A tryptophan on a helix, lying between a strand and an arginine-bearing loop, is the landmark of this site on a DUF1488 domain-containing protein from Variovorax. The binder is a nanobody of 117 residues.

Target sequence: MEYDRDSTRLSYHGWEIRSHLTSASFDGTVAAGAMLYFEEACQCHIISCRQFANAGDAIQAIETRASLWIDDRESHPRTSYVEPSLLS

Starting nanobody: QVQLVESGGGLVQSGDSLRLSCTASGRTIDYDLMGWYRQAPGKRRELVADISKDGIATYADSVKGRFTISRDNTKDTVYLQMNSLKPEDTAVYYCNARAEETGEDYWGKGTQVTVSS

Predicted structure:
């Protein structure tokens, strides 16, 4: 079975986190991103604006951020409807 | 008391760019997330983009590739560069910041962005 560290899929609470490398620099540092799928539809994208020493660290950081995003969405819905007149 | 002050909204034409900024002030606290949500009339408030203090950004699928989020941790300021604007981007844009220690969310009053065809 071929080892694939440049692209991963991780199941998390009904979501699928699809991670990948986005860039590599001459000094060996890399960046990564992910697409977060729910019910086979991409809902958001995660992009690292920083470089990491290696692909493993980059993917781990992205997966950690993705799982925190999913946990936060499921427990504290920031996307709930808010009637504008109720905000004043 | 924490206050988020937004700026940069306005009326533009399809294809134009706008840059939003938002500064959190009032307390010396750390924010693990800062970002932008938007709400069009009759619709749910939705994520546009957020960014962690470690520089990891999240974008809604509908804005990926057109919008870029960044932050300046020394000024507690978050920016949203909005390129290739479309009429469907029309909404009130709200700044959000989440306190690291407490998890408490703070919200701005919102800034109107209107994109005409």
């Amino acid at each position: 079975m071929e080892y694939d560290r440049d692209s991963t899929r991780l199941s998390y609470h009904g979501w699928e986190i699809r991670s990948h490398l986005t860039s590599a620099s001459f000094d060996g540092t890399v960046a990564a991103g992910a697409m977060l799928y729910f019910e086979e539809a991409c809902q958001c994208h995660i992009i690292s604006c920083r470089q990491f020493a290696n692909a493993g660290d980059a993917i781990q950081a992205i997966e950690t951020r993705a799982s925190l995003w999913i946990d936060d969405r499921e427990s504290h819905p920031r996307t709930s409807y808010v009637e504008p007149s109720l905000l004043s | 008391q924490v206050q988020l002050v937004e700026s940069g909204g306005g009326l533009v034409q399809s294809g134009d760019s706008l840059r939003l900024s938002c500064t959190a002030s009032g307390r010396t606290i750390d924010y693990d997330l800062m970002g932008w949500y938007r709400q069009a009339p009759g619709k749910r408030r939705e994520l546009v983009a957020d960014i962690s203090k470690d520089g990891i950004a999240t974008y809604a699928d509908s804005v990926k590739g057109r919008f870029t989020i960044s932050r300046d941790n020394t000024k507690d300021t978050v920016y949203l560069q909005m390129n290739s604007l479309k009429p469907e981007d029309t909404a009130v844009y709200y700044c959000n910041a989440r306190a690291e220690e407490t998890g408490e969310d703070y919200w701005g009053k919102g800034t109107q962005v209107t994109v005409s065809s």

All structures and outcomes here are computed predictions, and none comes from an experiment. Residues are numbered sequentially along each chain, not by an antibody scheme.

At the start, the binder's CDR2 runs alongside the target strand carrying His45 and Ile47 and meets Arg65 and Trp69 on the target's helix. CDR3 faces the target's Asp72 and Arg78. Each variant is made from the template, the best design so far.

## Variant 1

Does D50K/S52D/D105Y affect binding?

Prediction: It seems to, and binding weakens greatly.

In the template, the binder's Asp50 and Asp105 form salt bridges with target Arg65 and Arg78 respectively, while its Ser52 only grazes Arg65. The variant cannot be placed reliably on the target. Removing both bridges is a plausible cause, though the substitutions are not separated here.

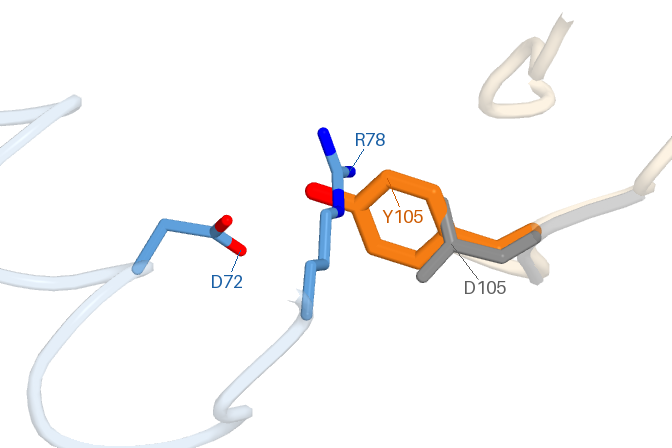
D105Y laid onto the template's pose, with the old side chain gray, the new one orange, and target Asp72 and Arg78 blue. Only one of the repeated predictions is pictured each time, with dashes for its possible hydrogen bonds; the description keeps to bonds found in a majority of the models.

## Variant 2

Does D105L strengthen the binder's hold?

Prediction: No, binding gets much weaker.

Leucine is close to aspartate in size but has no charge to pair with target Arg78. This change alone leaves no dependable pose, which suggests that the salt bridge is an anchor.

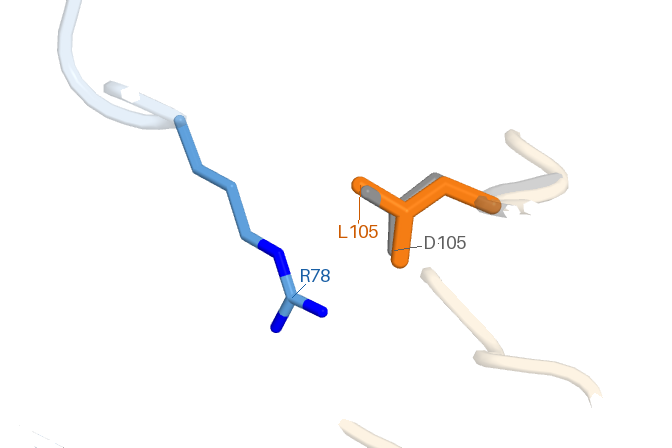
D105L laid onto the template's pose beside target Arg78.

## Variant 3

Is T58N a gain, a loss or neutral for binding?

Prediction: A large loss.

Binder Thr58 rests against target Cys44 and Trp69, and with asparagine no convincing complex emerges. A polar amide probably suits this nonpolar patch less well than threonine, with its methyl group.

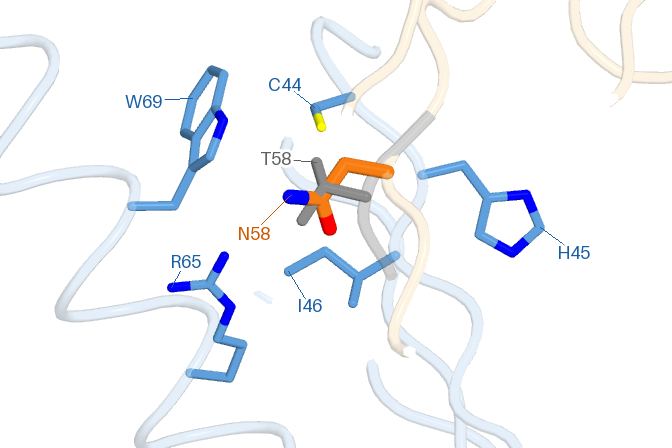
T58N among target Cys44, Ile46, Arg65 and Trp69.

## Variant 4

How does Y59F stack up against the template?

Prediction: Roughly level, so Tyr59 stays.

Either ring lies against target Ile47, and the backbone hydrogen bond to target His45 persists. The hydroxyl appears dispensable. Elsewhere, binder Arg44 loses touch with target Tyr81.

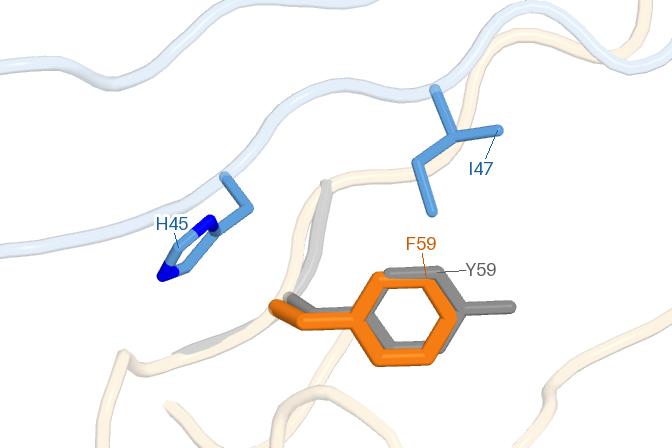
Y59F beside target His45 and Ile47.

## Variant 5

Does D50R/Y59F change how well the nanobody binds?

Prediction: Apparently so, with binding far weaker.

No reliable pose remains. Since Y59F alone is neutral, suspicion falls on D50R, which replaces the acidic partner of target Arg65 with another positive charge.

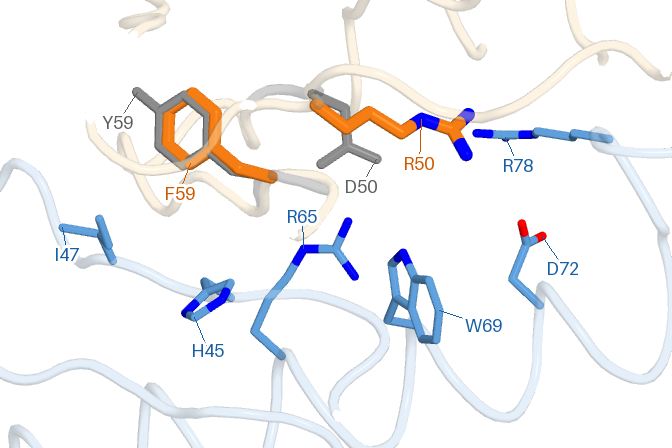
D50R/Y59F laid onto the template's pose near target His45, Ile47, Arg65 and Trp69.

## Variant 6

Does D50Y tighten binding?

Prediction: No, it weakens binding sharply.

Tyrosine cannot form the salt bridge to target Arg65, and the binder's placement becomes uncertain. Charge reversal is evidently not the only way to do harm here: losing the acid, adding bulk or both may be enough.

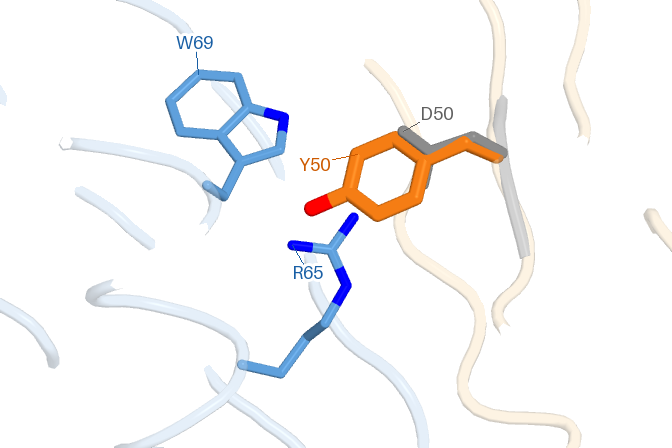
D50Y laid onto the template's pose beside target Arg65 and Trp69.

## Variant 7

Would you label L33H/Y59L/D105P gain, loss or neutral?

Prediction: Loss, by a wide margin.

Binder Leu33 only brushes target Arg65 and Arg78, while binder Tyr59 lies along the strand. The variant has no trustworthy pose to inspect, but it again removes the Asp105 salt bridge, which could suffice to explain the result.

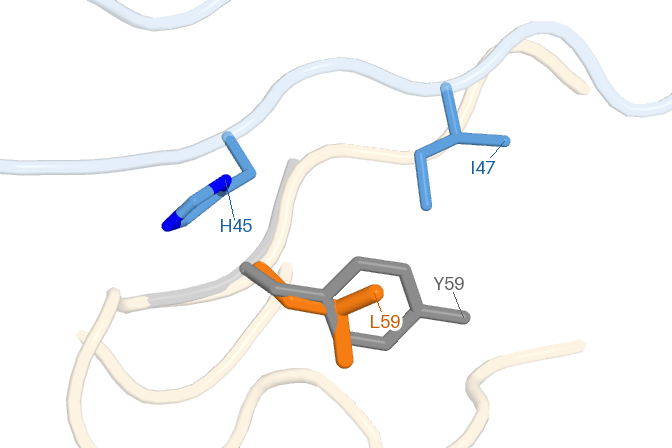
Y59L laid onto the template's pose beside target His45 and Ile47.

## Variant 8

How does G55M compare with the template?

Prediction: Ahead of it.

Glycine offers only a backbone hydrogen bond to target Cys49. Methionine keeps that bond and lays a flexible side chain against target Cys49 and Arg50, probably burying more surface. G55M enters the template.

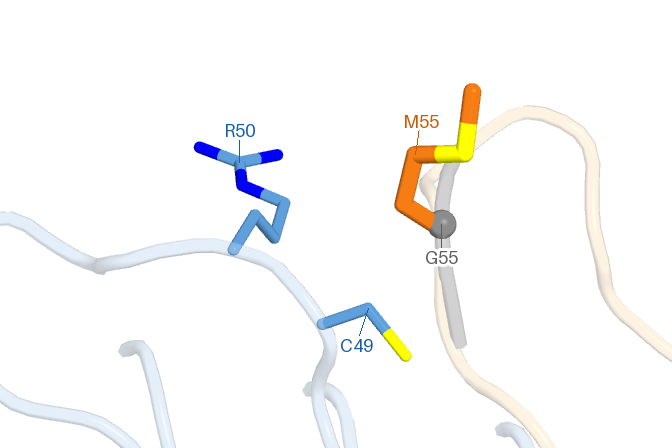
G55M beside target Cys49 and Arg50.

## Variant 9

Does A57Y/T58E/R98D affect binding?

Prediction: It seems to, and binding falls steeply.

In the template, binder Ala57 pairs its backbone with target Ile47, binder Thr58 touches target Cys44, Ile46 and Trp69, and binder Arg98 forms a salt bridge with target Asp72. The variant finds no clear pose. A charge in the nonpolar patch and an acid facing Asp72 are both plausible causes, but neither is isolated.

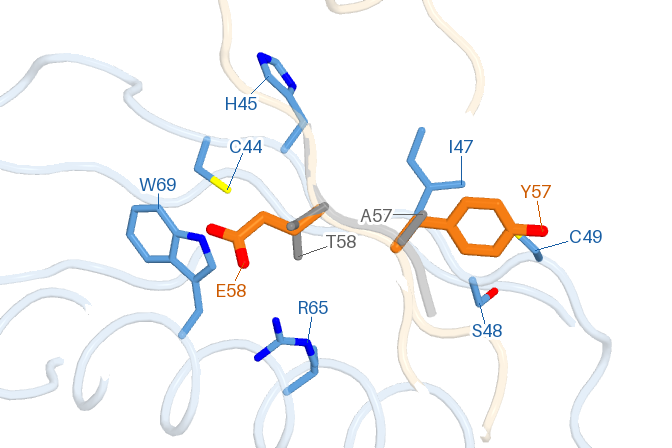
A57Y/T58E laid onto the template's pose near target Cys44, Ile47, Arg65 and Trp69.

## Variant 10

Does T58I/Y59L strengthen the hold on the target?

Prediction: Yes, it strengthens binding.

Binder Ile58 keeps threonine's contacts with target Cys44, Ile46 and Trp69 and also reaches Arg65. Binder Leu59 preserves the strand contacts. A better hydrophobic fit at position 58 is a reasonable guess, although the two substitutions arrive together. Both are carried forward.

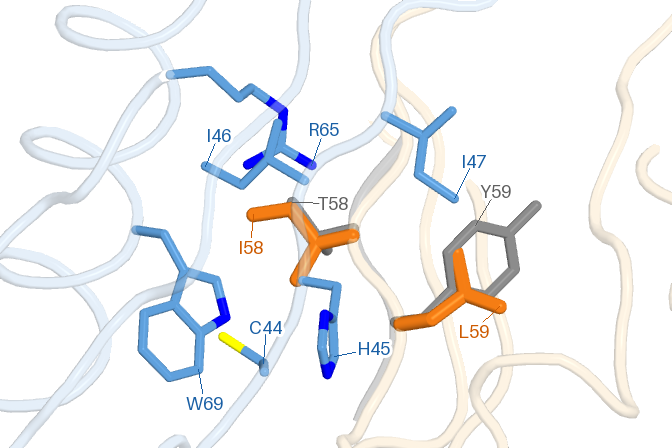
T58I/Y59L against target Cys44 through Ile47, Arg65 and Trp69.

## Variant 11

Is N96Q a gain, a loss or neutral?

Prediction: Neutral.

In this template, neither asparagine nor the longer glutamine at binder position 96 makes lasting contact with the target. Asn96 stays.

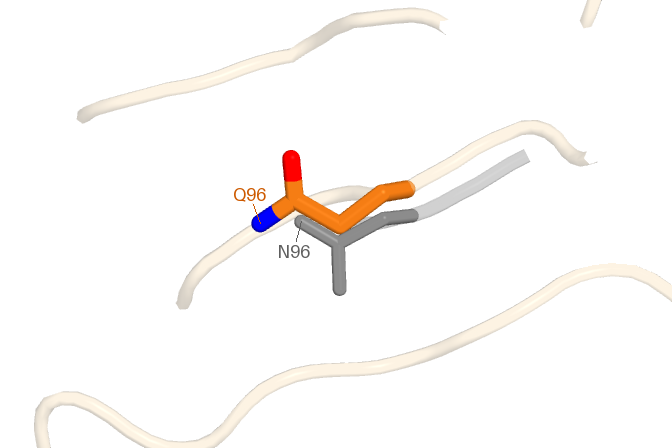
N96Q, with no target residue near enough to draw.

## Variant 12

Where does S52Y stand against the template?

Prediction: Ahead of it.

Serine hardly reaches target Arg65, whereas tyrosine lies against both Arg65 and Trp69, whose flat groups suit an aromatic neighbour. The surroundings shift too. Arg65 trades its salt bridge with binder Asp50 for one with binder Asp54, and Asp50 now hydrogen-bonds to Trp69. Binder Ile56 gains contact with target Ser48, while binder Met55 lets go of target Cys49. The benefit may come from this whole rearrangement. S52Y joins the template.

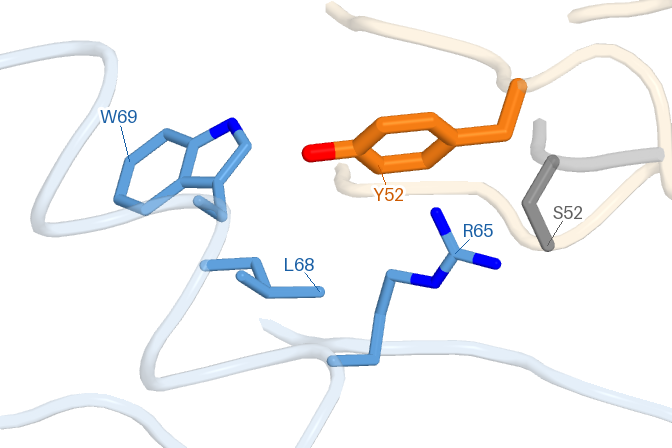
S52Y beside target Arg65, Leu68 and Trp69.

## Variant 13

Does I58T make a difference to binding?

Prediction: It seems to, and binding weakens greatly.

Both residues touch target Cys44 and Trp69, so the local contacts do not explain the drop. Nearby, however, the binder's Tyr52, Asp54 and Ile56 lose their respective contacts with target Trp69, Arg65 and Ser48. Ile58 may support the wider CDR2 arrangement, and it stays.

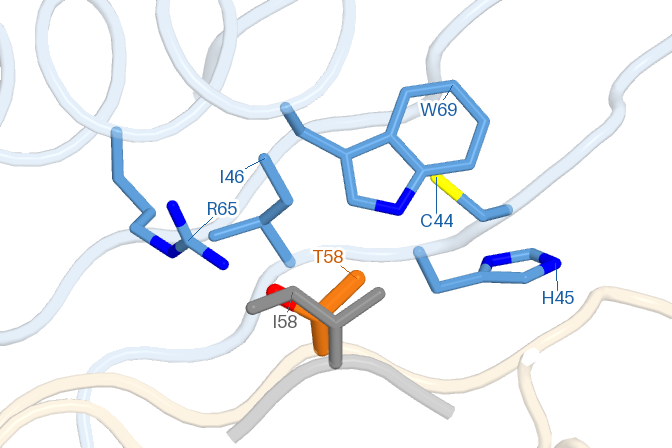
I58T among target Cys44, Ile46, Arg65 and Trp69.

## Variant 14

Does N96Q strengthen binding in the present template?

Prediction: No, binding stays roughly where it was.

Binder Asn96 now hydrogen-bonds to target Arg78, and glutamine leans against that residue instead. Binder Ile56 also loses contact with target Ser48. The changes seem to matter little overall, and the template stands.

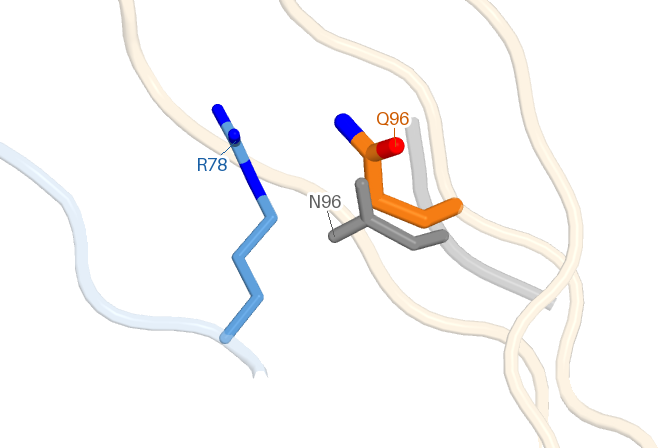
N96Q beside target Arg78.

## Variant 15

Which label fits L33Q: gain, loss or neutral?

Prediction: Neutral.

Leucine skims target Asp72, and glutamine is similarly marginal to target Trp69, Asp72 and Arg78. Binder Arg44 and Arg45 pick up contacts with target Thr79 and Val82, while binder Asn96 loses its hydrogen bond. Position 33 looks peripheral, and leucine stays.

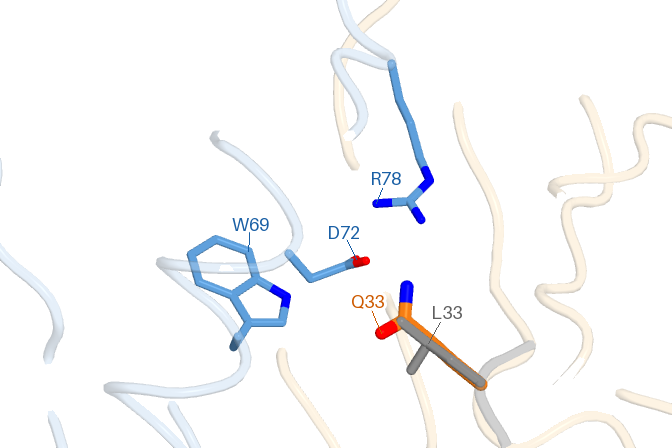
L33Q near target Trp69, Asp72 and Arg78.

## Variant 16

How does Y52Q stack up against the template?

Prediction: Behind it.

Glutamine touches target Arg65 but not Trp69. Binder Asp50 returns from Trp69 to Arg65, and binder Asp54 switches to target Arg50. The binder also regains Met55's backbone bond and loses Asn96's hydrogen bond. This partial return to the serine arrangement suggests that the ring organizes its neighbours. Tyr52 stays.

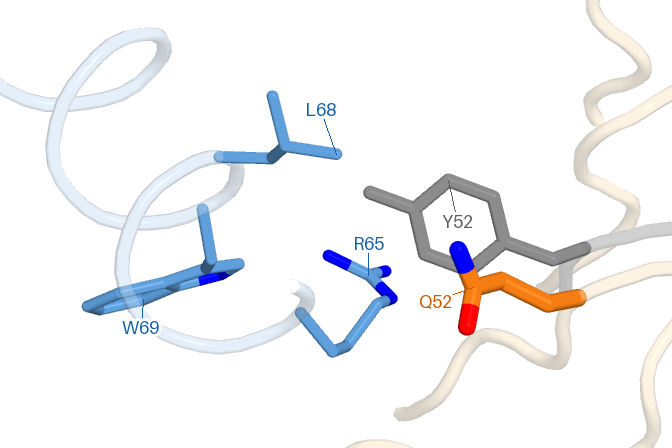
Y52Q beside target Arg65, Leu68 and Trp69.

## Variant 17

Does I56T/L59V/N96Q affect binding?

Prediction: It seems to, and binding improves.

Binder Thr56 gives up isoleucine's contact with target Arg65 but stays against target Ser48 and adds a hydrogen bond to it. Binder Val59 keeps the strand contacts, and binder Gln96 exchanges a hydrogen bond to target Arg78 for packing. N96Q alone is neutral, so the polar pairing with Ser48 is an appealing explanation, though it is never tested separately. All three substitutions are carried forward.

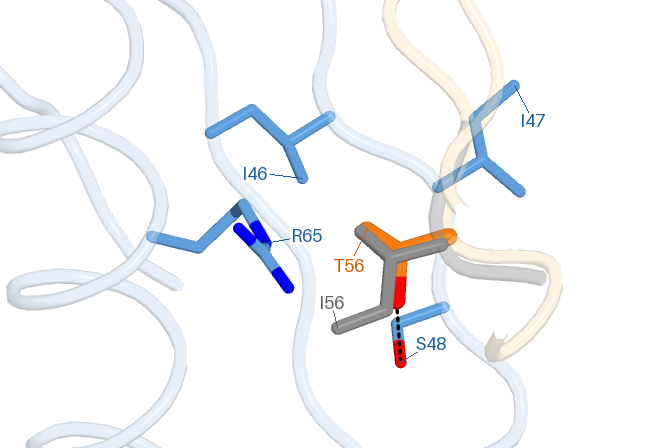
I56T near target Ile46, Ile47, Ser48 and Arg65.

## Variant 18

Does Y52W/A57I/V59W strengthen the binder's hold?

Prediction: No, binding gets much weaker.

All three positions keep their partners on the target's helix and strand. Binder Lys64 loses target Ile47, while binder Arg45 gains target Val82, which hardly explains so large a drop. Three enlarged side chains may crowd the interface, and none is adopted.

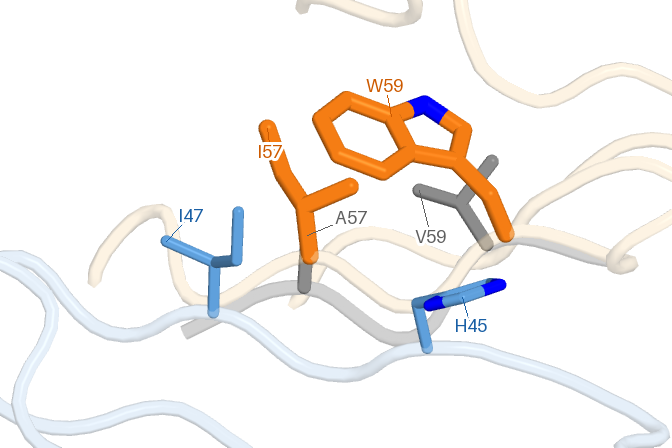
A57I/V59W beside target His45 and Ile47.

## What this target wants

The best design is variant 17, which carries S52Y/G55M/I56T/T58I/Y59V/N96Q. Its modelled interface is confident, and it is predicted to bind far better than the starting nanobody.

Final sequence: QVQLVESGGGLVQSGDSLRLSCTASGRTIDYDLMGWYRQAPGKRRELVADIYKDMTAIVADSVKGRFTISRDNTKDTVYLQMNSLKPEDTAVYYCQARAEETGEDYWGKGTQVTVSS

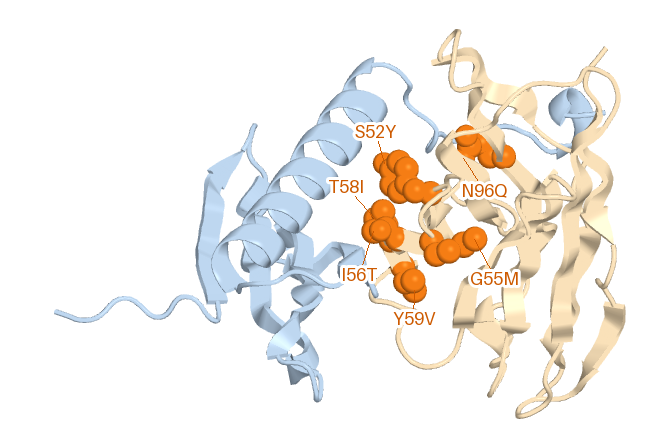
The whole final complex, with the target pale blue, the binder pale orange and the side chains that differ from the start as orange spheres.

The predictions favor a binder whose backbone at positions 57, 59 and 61 pairs with the target's Ile47, His45 and Gln43. Around target Trp69, they favor hydrophobic isoleucine at binder position 58 and tyrosine at 52. They also favor keeping the binder's acids: Asp105 against target Arg78, and Asp50, whose target partner is first Arg65 and finally Trp69. In the final model, binder Asp54 pairs with Arg65, binder Arg98 pairs with target Asp72, and the binder's Tyr37 and Trp107 rest against Arg78.

Methionine at binder position 55 is predicted to help when introduced, though its contacts do not persist in the final model. Threonine at 56 is favored as part of a combination. Position 59 accepts several side chains that can cover target Ile47, and glutamine makes little difference at 33 or, on its own, at 96.

The predictions argue against removing the acid at binder position 105, placing a basic or bulky residue at 50, making 58 polar, or enlarging 52, 57 and 59 together.